# Reading an Antibody Interface on BgtE-20062

An arginine on a target helix, held between two acidic side chains of an antibody light chain, is the most distinctive feature of this site. The target is BgtE-20062, a protein from the powdery mildew fungus Blumeria graminis, and the binder is an antibody Fv. Structures and binding outcomes here are all computed, best read as a model's reasonable guesses, not as measurements.

Target sequence: MRPSSLLICLGIWLPSCVSELEFGNYRCGNGVTVRDYNIRMAFVAAQRRISGLSANEHQVLQDLLYTGVLARSANEALYQWEVDVPDSSGSSNYRYKYKITFNVSYEIRWIIYYRENGNTFTEVDCCTRL

Starting antibody: VH: DVQLQESGPSLVKPSQTLSLTCSVTGDSITLGIWSWIRKFPGNRLEYMGYVSSSGRTRYNPSLKSRISITRDTSKNQYYLDLNSVTTEDTATYYCANLYRDYWGQGTLVTVSA VL: DIVLTQSPATLSVTPGNSVSLSCRASQSVFEALHWYQQKSHESPRLLIKYATDLESGIPSRFSGSGSGTDFTLSINSVETEDFGMYFCQQNFGNKFTFGGGTKLEIK

Predicted structure:
Amino acid sequence: MRPSSLLICLGIWLPSCVSELEFGNYRCGNGVTVRDYNIRMAFVAAQRRISGLSANEHQVLQDLLYTGVLARSANEALYQWEVDVPDSSGSSNYRYKYKITFNVSYEIRWIIYYRENGNTFTEVDCCTRL
Amino acid sequence: DVQLQESGPSLVKPSQTLSLTCSVTGDSITLGIWSWIRKFPGNRLEYMGYVSSSGRTRYNPSLKSRISITRDTSKNQYYLDLNSVTTEDTATYYCANLYRDYWGQGTLVTVSA
Amino acid sequence: DIVLTQSPATLSVTPGNSVSLSCRASQSVFEALHWYQQKSHESPRLLIKYATDLESGIPSRFSGSGSGTDFTLSINSVETEDFGMYFCQQNFGNKFTFGGGTKLEIK
Repeated sequence: MRPSSLLICLGIWLPSCVSELEFGNYRCGNGVTVRDYNIRMAFVAAQRRISGLSANEHQVLQDLLYTGVLARSANEALYQWEVDVPDSSGSSNYRYKYKITFNVSYEIRWIIYYRENGNTFTEVDCCTRL
Repeated sequence: DVQLQESGPSLVKPSQTLSLTCSVTGDSITLGIWSWIRKFPGNRLEYMGYVSSSGRTRYNPSLKSRISITRDTSKNQYYLDLNSVTTEDTATYYCANLYRDYWGQGTLVTVSA
Repeated sequence: DIVLTQSPATLSVTPGNSVSLSCRASQSVFEALHWYQQKSHESPRLLIKYATDLESGIPSRFSGSGSGTDFTLSINSVETEDFGMYFCQQNFGNKFTFGGGTKLEIK
């Protein structure tokens, strides 16, 4: 049990993420499996978008920065890109989003899922490589 | 402007270690992926491996028992060591950052008795 | 590992004619397929990235198509400066491989 979950409060748990540096299928705490195929597609989309940026499109790259709970522990800039997950809600009444979290070398650090809360999506936890 | 420059011996004897240096100016090797690639006399390219921004390495499986890629961030250099060379390792060696389309000019290394 | 197979190995063409070069991947690389040109005594030069995206400074007579496993580089009205080696390269999942190359030569 982590005391820092109490500091976040309001039903949000501090993610207990392990650094994952490999492709594969990932299982999230909501029961959804994020498939390797879709993770790889998200990477290609992110790489293509970033590779197409001109030197004066700095704001686009800044908009991809991950500033969530684990950002401080990473000791490097991390970026996110949404993964297209068919049946992203599973058996839940909630809407979810799933994002690859990666460094400037396109190395996966985490797959993080988010739950819809009103008009926003709130960070929930990392998914675990199967 | 970014420049990559290979340096090292042009002749290596069989069974020895081929050692090359890539000197990078105009960009930091702590950002992105920094690779070694070689071109054989038949004009075939082979991707050899990389060192990443985090210092992790990834190698071509056909070479993984013989290859080592390292870096010195204070000199902004990264290195190739290829052990136990044979005449089949004769090639032009390039350092490169493929995501940025940065290439060195290449250095021919001949492995001969 | 993903193997890229280029065909033909050699393509002879008269300047002014158009050609297509093939690259086939052993498994899907989606759009993570890139095309390089290498002329004698030069380093490779990126022509097309992500299957279809023309690199800045590359003439519009070059174009790319395909996705998944089958990719084509097309050169409309080949010019004498276009002769040389052409390689496809994939970086799907930060695993980099090159195809065997196609030599484009004067007929």

Residues are numbered sequentially along each chain. The arginine is target Arg48. In the starting model, light-chain Glu31 and Asp53 form salt bridges with it, Thr52 hydrogen-bonds to it, and Tyr50 packs against it. The heavy chain covers a nearby target loop, where Ser105 and Glu107 meet a run of serines in CDR-H2. Each variant below is compared with the template, meaning the best design so far.

## The tips of CDR-H1 and CDR-L1

What does heavy-chain L31N do at the edge of the site? Leu31 sits in CDR-H1 and only grazes target Val104. Predicted binding is stronger, and Asn31 joins the template. The new side chain makes the same slight contact, so the contacts don't explain the gain; a polar residue may simply suit a thinly covered edge better than a greasy one.

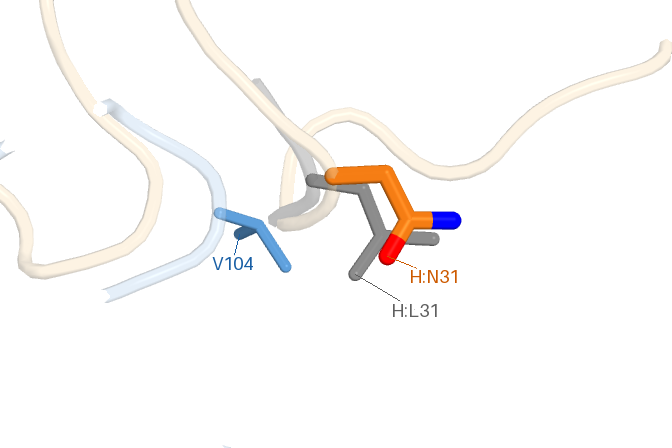
Close-up of heavy-chain L31N, with the old side chain in gray, the new one in orange and target Val104 in blue. Throughout, dashed lines are the polar contacts of just the one model drawn; the text counts only contacts that most of the models share.

What if an aromatic ring gives way to a branched aliphatic chain, in light-chain F30I? Phe30, in CDR-L1, packs on target Tyr37 and Met41. The substitution is predicted to be advantageous, so the template now carries Ile30. It packs on the same two residues. Isoleucine stays hydrophobic with less bulk, which may fit this helix surface better, though the contacts alone don't show why.

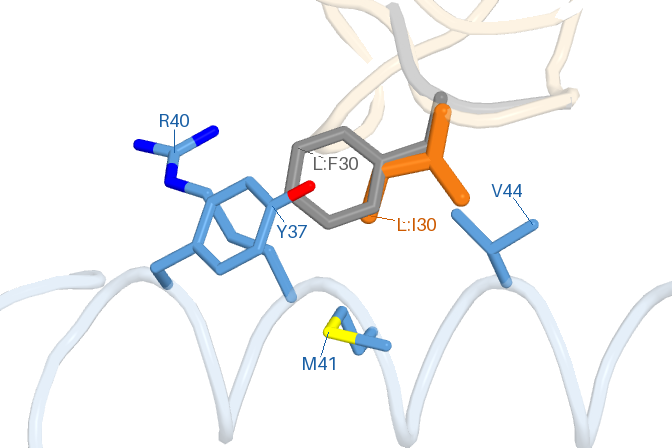
Close-up of light-chain F30I, with target Tyr37, Arg40, Met41 and Val44.

## The CDR-L3 loop

Does light-chain N91T matter? Asn91 lies in CDR-L3 and lightly touches target Gln47. Predicted binding is essentially unchanged, and the template keeps Asn91. Thr91 makes the same light contact; one small polar residue replaces another where little seems to depend on it.

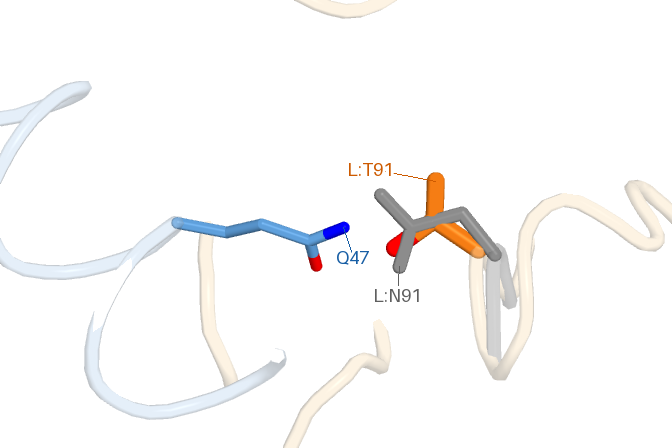
Close-up of light-chain N91T, with target Gln47.

And one position along, what follows from light-chain F92L? Phe92 packs on target Arg40 and Val44. The change is predicted to boost binding, and Leu92 enters the template. Leu92 keeps its packing on Arg40 but not on Val44, while light-chain Ile30 now packs on Arg40 too. Perhaps the smaller side chain leaves room for that neighbor.

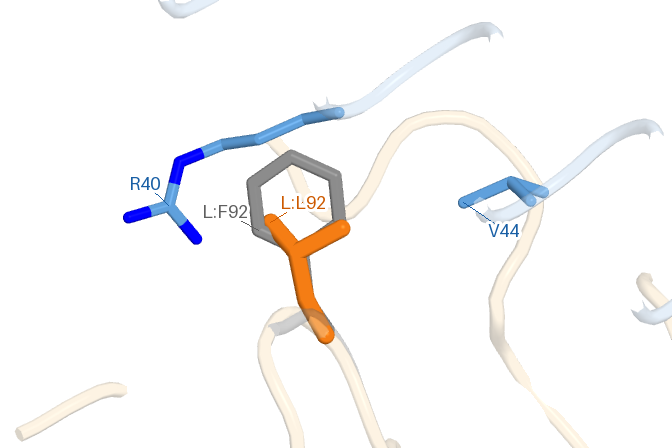
Close-up of light-chain F92L, with target Arg40 and Val44.

## Around the heavy-chain loops

Can a tyrosine stand in for an arginine, as in heavy-chain R56Y? Arg56, in CDR-H2, packs on target Leu21 and, in the current template, forms a salt bridge with target Glu107. Predicted binding is much weaker, so Arg56 stays. Tyr56 packs on both Leu21 and Glu107, but it carries no positive charge to pair with the glutamate, which is the likely cost.

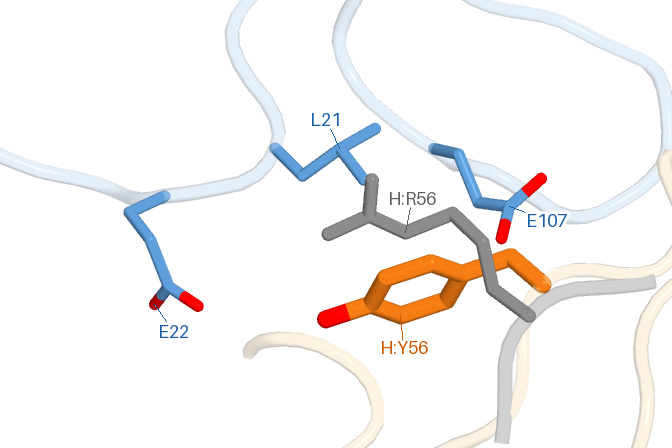
Close-up of heavy-chain R56Y, with target Leu21, Glu22 and Glu107.

What about a residue that makes no steady contact with the target, heavy-chain D101P? Asp101 belongs to CDR-H3. The substitution is predicted to be tolerated, with no real gain, and the template is unchanged. Pro101 makes no steady contact either. Light-chain Lys49 loses its packing on target Ser51, apparently at little cost.

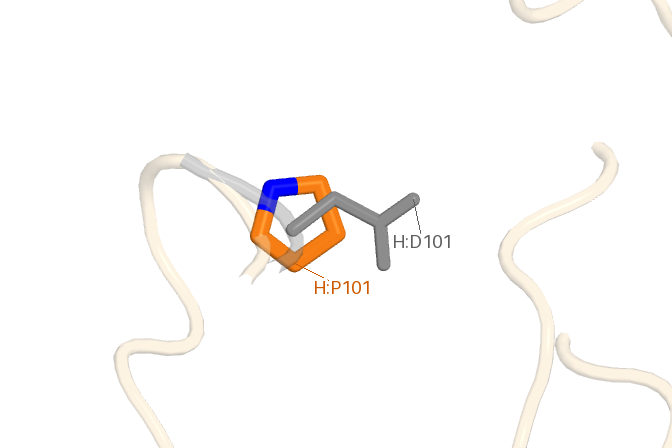
Close-up of heavy-chain D101P, where no target residue is close enough to be drawn.

Does adding a positive charge through heavy-chain T30R change anything? Thr30, in CDR-H1, has only a glancing contact with target Val104. Predicted binding stays about level, and Thr30 remains. Arg30 has the same glancing contact, so its charge seems to find no useful partner here.

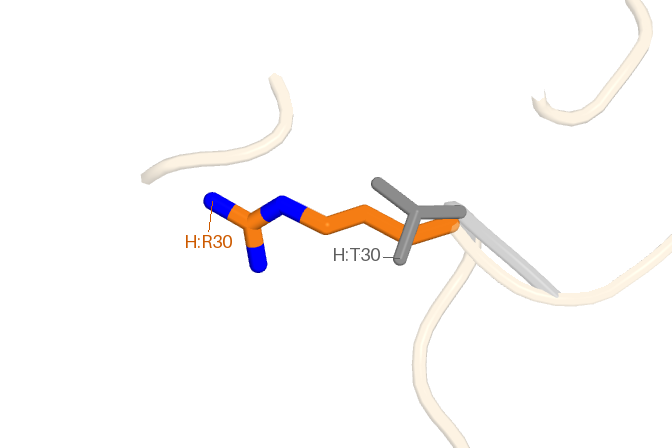
Close-up of heavy-chain T30R, where no target residue is close enough to be drawn.

## Where both chains meet the target loop

How does light-chain N94K fare? The side chain of Asn94, in CDR-L3, hydrogen-bonds to the backbone of target Ser105 and Tyr106. Predicted binding is weaker, and Asn94 is kept. Lys94 instead reaches the backbone of target Leu21. Heavy-chain Arg56 gains a salt bridge with target Glu20 but gives up its packing on Leu21, and light-chain Ile30 no longer packs on Tyr37. The new polar contacts apparently don't make up for those lost.

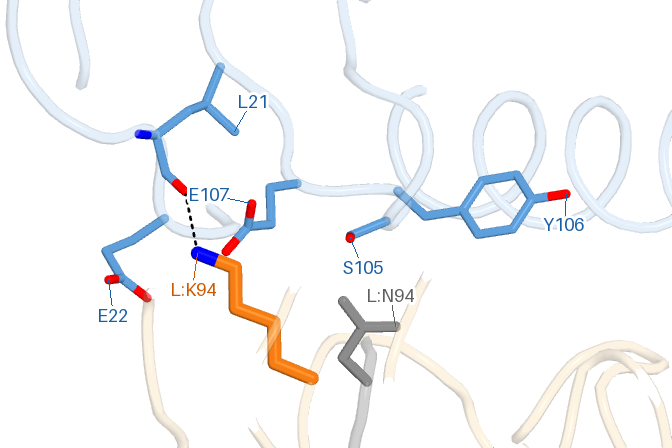
Close-up of light-chain N94K, with target Leu21, Glu22, Ser105, Tyr106 and Glu107.

What if the smallest residue becomes one of the largest, in heavy-chain G32R? Gly32, in CDR-H1, makes a backbone hydrogen bond to target Ser105. The substitution is predicted to be roughly neutral, and the template still has Gly32. Arg32 merely brushes Ser105; heavy-chain Tyr99 also loses its packing on Gln47, and light-chain Ala32 its packing on Val44. With so much lost, the contacts don't account for the steady result.

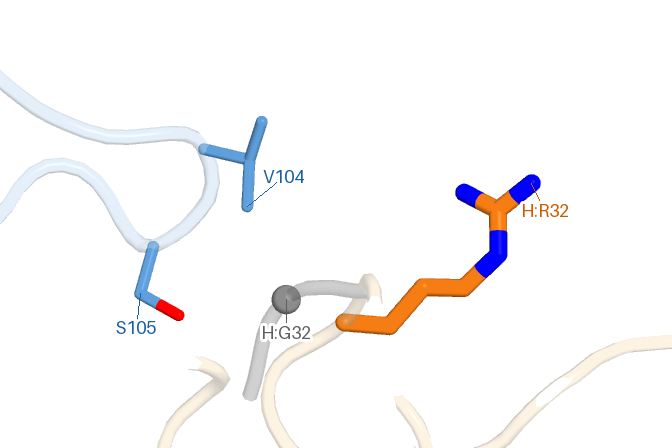
Close-up of heavy-chain G32R, with target Val104 and Ser105.

## CDR-H2 and its CDR-H1 neighbor

What does one small hydroxyl contribute, judging by heavy-chain S54G? Ser54, in CDR-H2, hydrogen-bonds to target Glu107. Removing its side chain is predicted to be severely damaging, so Ser54 stays. Gly54 has no steady target contact. Light-chain Leu92 gains packing on target Phe23, while Lys49 loses its packing on Ser51. The missing polar partner for Glu107 is the likeliest reason.

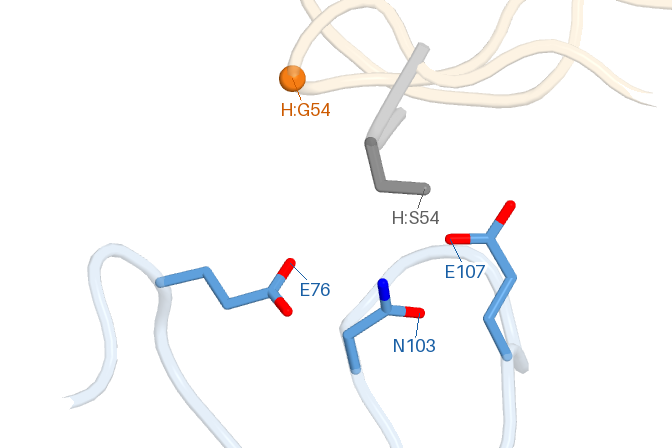
Close-up of heavy-chain S54G, with target Glu76, Asn103 and Glu107.

Is a trimmed side chain enough in heavy-chain I33V? Ile33, in CDR-H1, packs on target Ser105. Predicted binding barely moves, and Ile33 is retained. Val33 packs on the same serine, as a slightly smaller hydrophobic residue plausibly can.

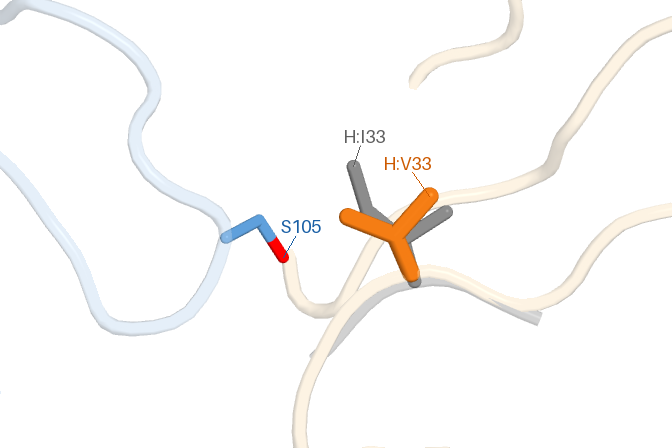
Close-up of heavy-chain I33V, with target Ser105.

Could a larger polar ring serve at the earlier CDR-H2 position, in heavy-chain S54H? Ser54 again supplies the hydrogen bond to target Glu107. Predicted binding is far weaker, and the serine remains. His54 only skims target Glu76, Asn103, Val104 and Ser105. Around it, heavy-chain Ser53 loses its backbone hydrogen bond to Ser105, Arg56 leaves Leu21 and comes near the like-charged target Arg109, and Tyr99 stops packing on Gln47. Leu92 of the light chain does gain packing on Phe23. Histidine is probably too bulky for this spot.

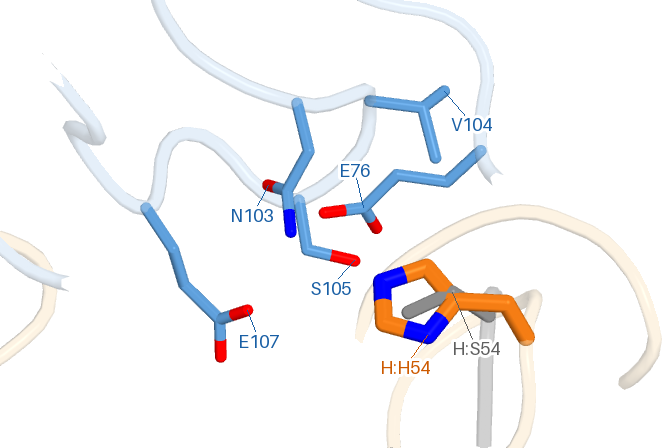
Close-up of heavy-chain S54H, the old binder laid onto the new pose, with target Glu76, Asn103, Val104, Ser105 and Glu107.

## The light-chain platform and the CDR-H3 tyrosine

What does an aromatic ring do beside Arg48, and can light-chain Y50Q replace it? Tyr50, in CDR-L2, packs on target Val44, Gln47 and Arg48. The substitution is predicted to diminish binding greatly, so Tyr50 stays. Gln50 packs on Arg48 alone and adds a backbone hydrogen bond to it. Nearby in the light chain, Ala32 loses Val44, Lys49 loses its packing on Ser51, and Thr52 loses its hydrogen bond to Arg48. A smaller, non-aromatic side chain likely covers too little of the helix.

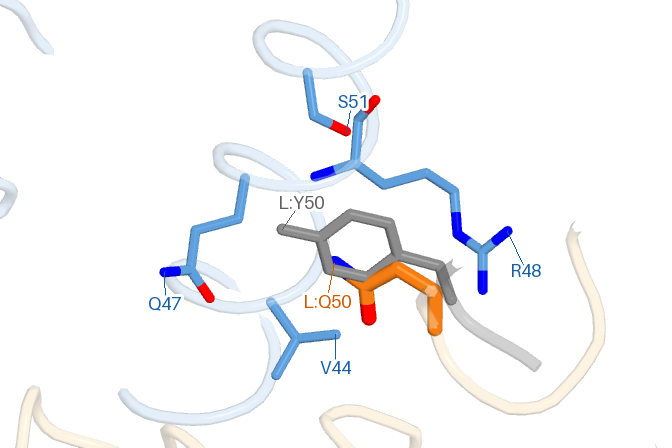
Close-up of light-chain Y50Q, with target Val44, Gln47, Arg48 and Ser51.

Does the same question apply to heavy-chain Y99N? Tyr99, in CDR-H3, hydrogen-bonds to target Gln47 and packs on both Gln47 and Tyr106. Predicted binding is weaker, and Tyr99 is kept. Asn99 has no steady target contact, and the modelled pose shifts. Heavy-chain Gly32 and Ser53 lose their backbone hydrogen bonds to Ser105, while Arg56 trades Leu21 for a salt bridge with Glu76. Light-chain Gln27 and Ser28 pick up hydrogen bonds to Arg40. Losing the large aromatic side chain is the probable cause.

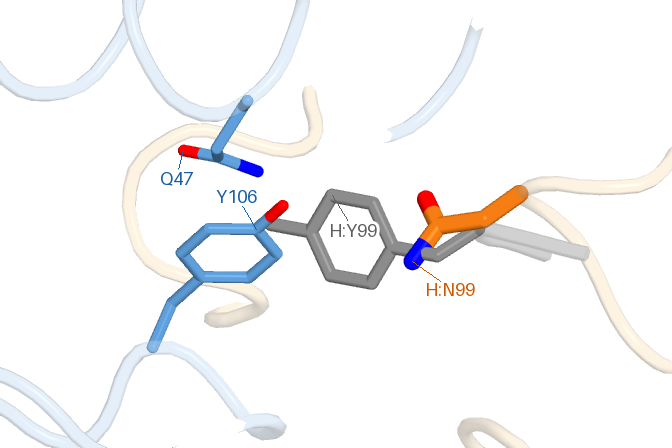
Close-up of heavy-chain Y99N, with target Gln47 and Tyr106.

## The loop edge, from H2 to L3

If polarity is what counts, does heavy-chain S54N preserve it? Ser54 holds target Glu107 by a hydrogen bond. The outcome is a large predicted loss, and Ser54 stays in place. Asn54 hydrogen-bonds to target Glu76 instead. Heavy-chain Tyr50 takes up a bond to Glu107, but Arg56 leaves Leu21 and nears Arg109, and light-chain Lys49 loses its contacts with Ser51. Light-chain Gln27 gains a hydrogen bond to Arg40. Polarity alone seems insufficient; size probably matters too.

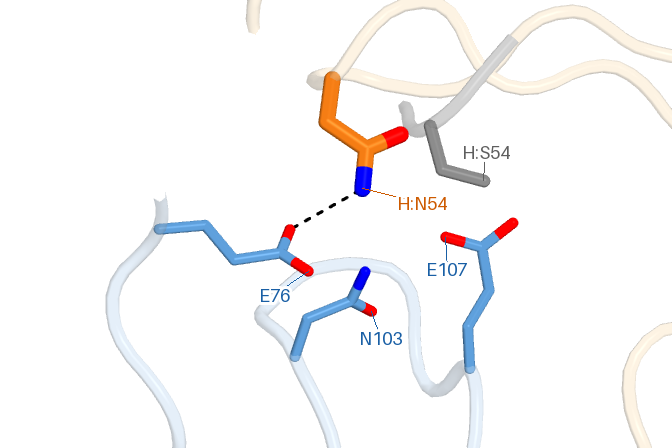
Close-up of heavy-chain S54N, with target Glu76, Asn103 and Glu107.

Would a hydrophobic residue do better at the L3 edge, in light-chain N94L? Asn94 bonds through its side chain to the backbone of target Ser105 and Tyr106. Predicted binding is weaker, and the template keeps its asparagine. Leu94 packs on Tyr106 and Glu107, but it can't form the side-chain hydrogen bonds that asparagine makes, a likely reason for the loss.

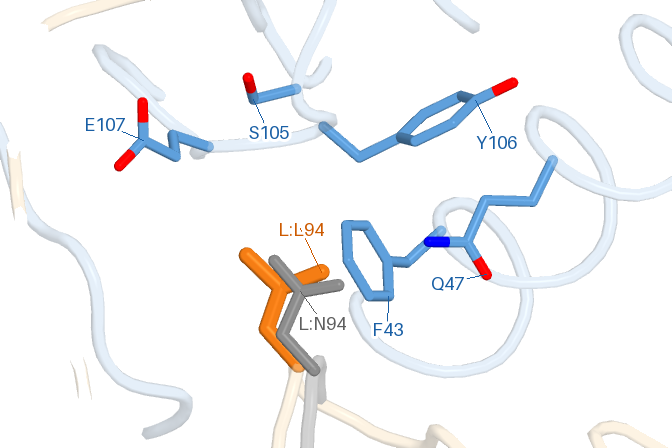
Close-up of light-chain N94L, with target Phe43, Gln47, Ser105, Tyr106 and Glu107.

## The assembled interface

The overall best design carries heavy-chain L31N with light-chain F30I and F92L. Its predicted binding is far stronger than that of the starting antibody.

Final antibody: VH: DVQLQESGPSLVKPSQTLSLTCSVTGDSITNGIWSWIRKFPGNRLEYMGYVSSSGRTRYNPSLKSRISITRDTSKNQYYLDLNSVTTEDTATYYCANLYRDYWGQGTLVTVSA VL: DIVLTQSPATLSVTPGNSVSLSCRASQSVIEALHWYQQKSHESPRLLIKYATDLESGIPSRFSGSGSGTDFTLSINSVETEDFGMYFCQQNLGNKFTFGGGTKLEIK

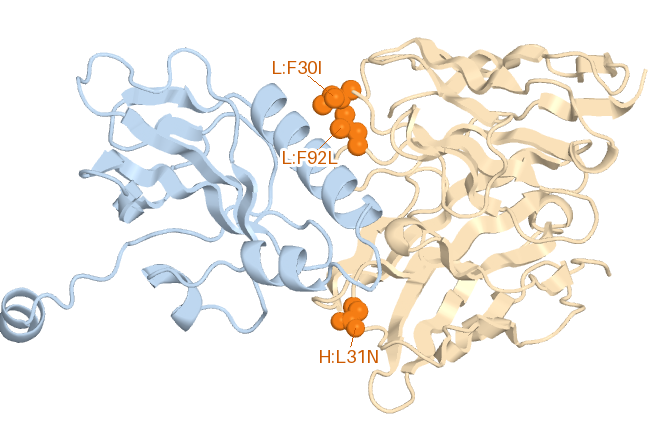
The whole final complex, target in pale blue and binder in pale orange, with the side chains that differ from the start shown as orange spheres.

## What this target wants from a binder

The predictions favor a small polar side chain at heavy-chain position 54, facing Glu107: serine outperforms glycine, histidine and asparagine by a wide margin. Position 56 wants a positive charge near the same glutamate; tyrosine's packing is no substitute. On the helix, light-chain Tyr50 and heavy-chain Tyr99 are best left as broad aromatic residues, and light-chain Asn94 should keep its bonds to the loop backbone, since neither lysine nor leucine replaces them well.

Light-chain positions 30 and 92 favor aliphatic residues over phenylalanine, so a bigger ring isn't automatically better. Heavy-chain position 31 favors asparagine over leucine, for reasons the contacts leave open. Heavy-chain positions 30, 32, 33 and 101 and light-chain position 91 tolerate the single changes tried, so they offer freedom but no demonstrated gain. The acids that grip Arg48, light-chain Glu31 and Asp53, are never varied here; their value rests on the modelled salt bridges, and keeping them is the cautious choice.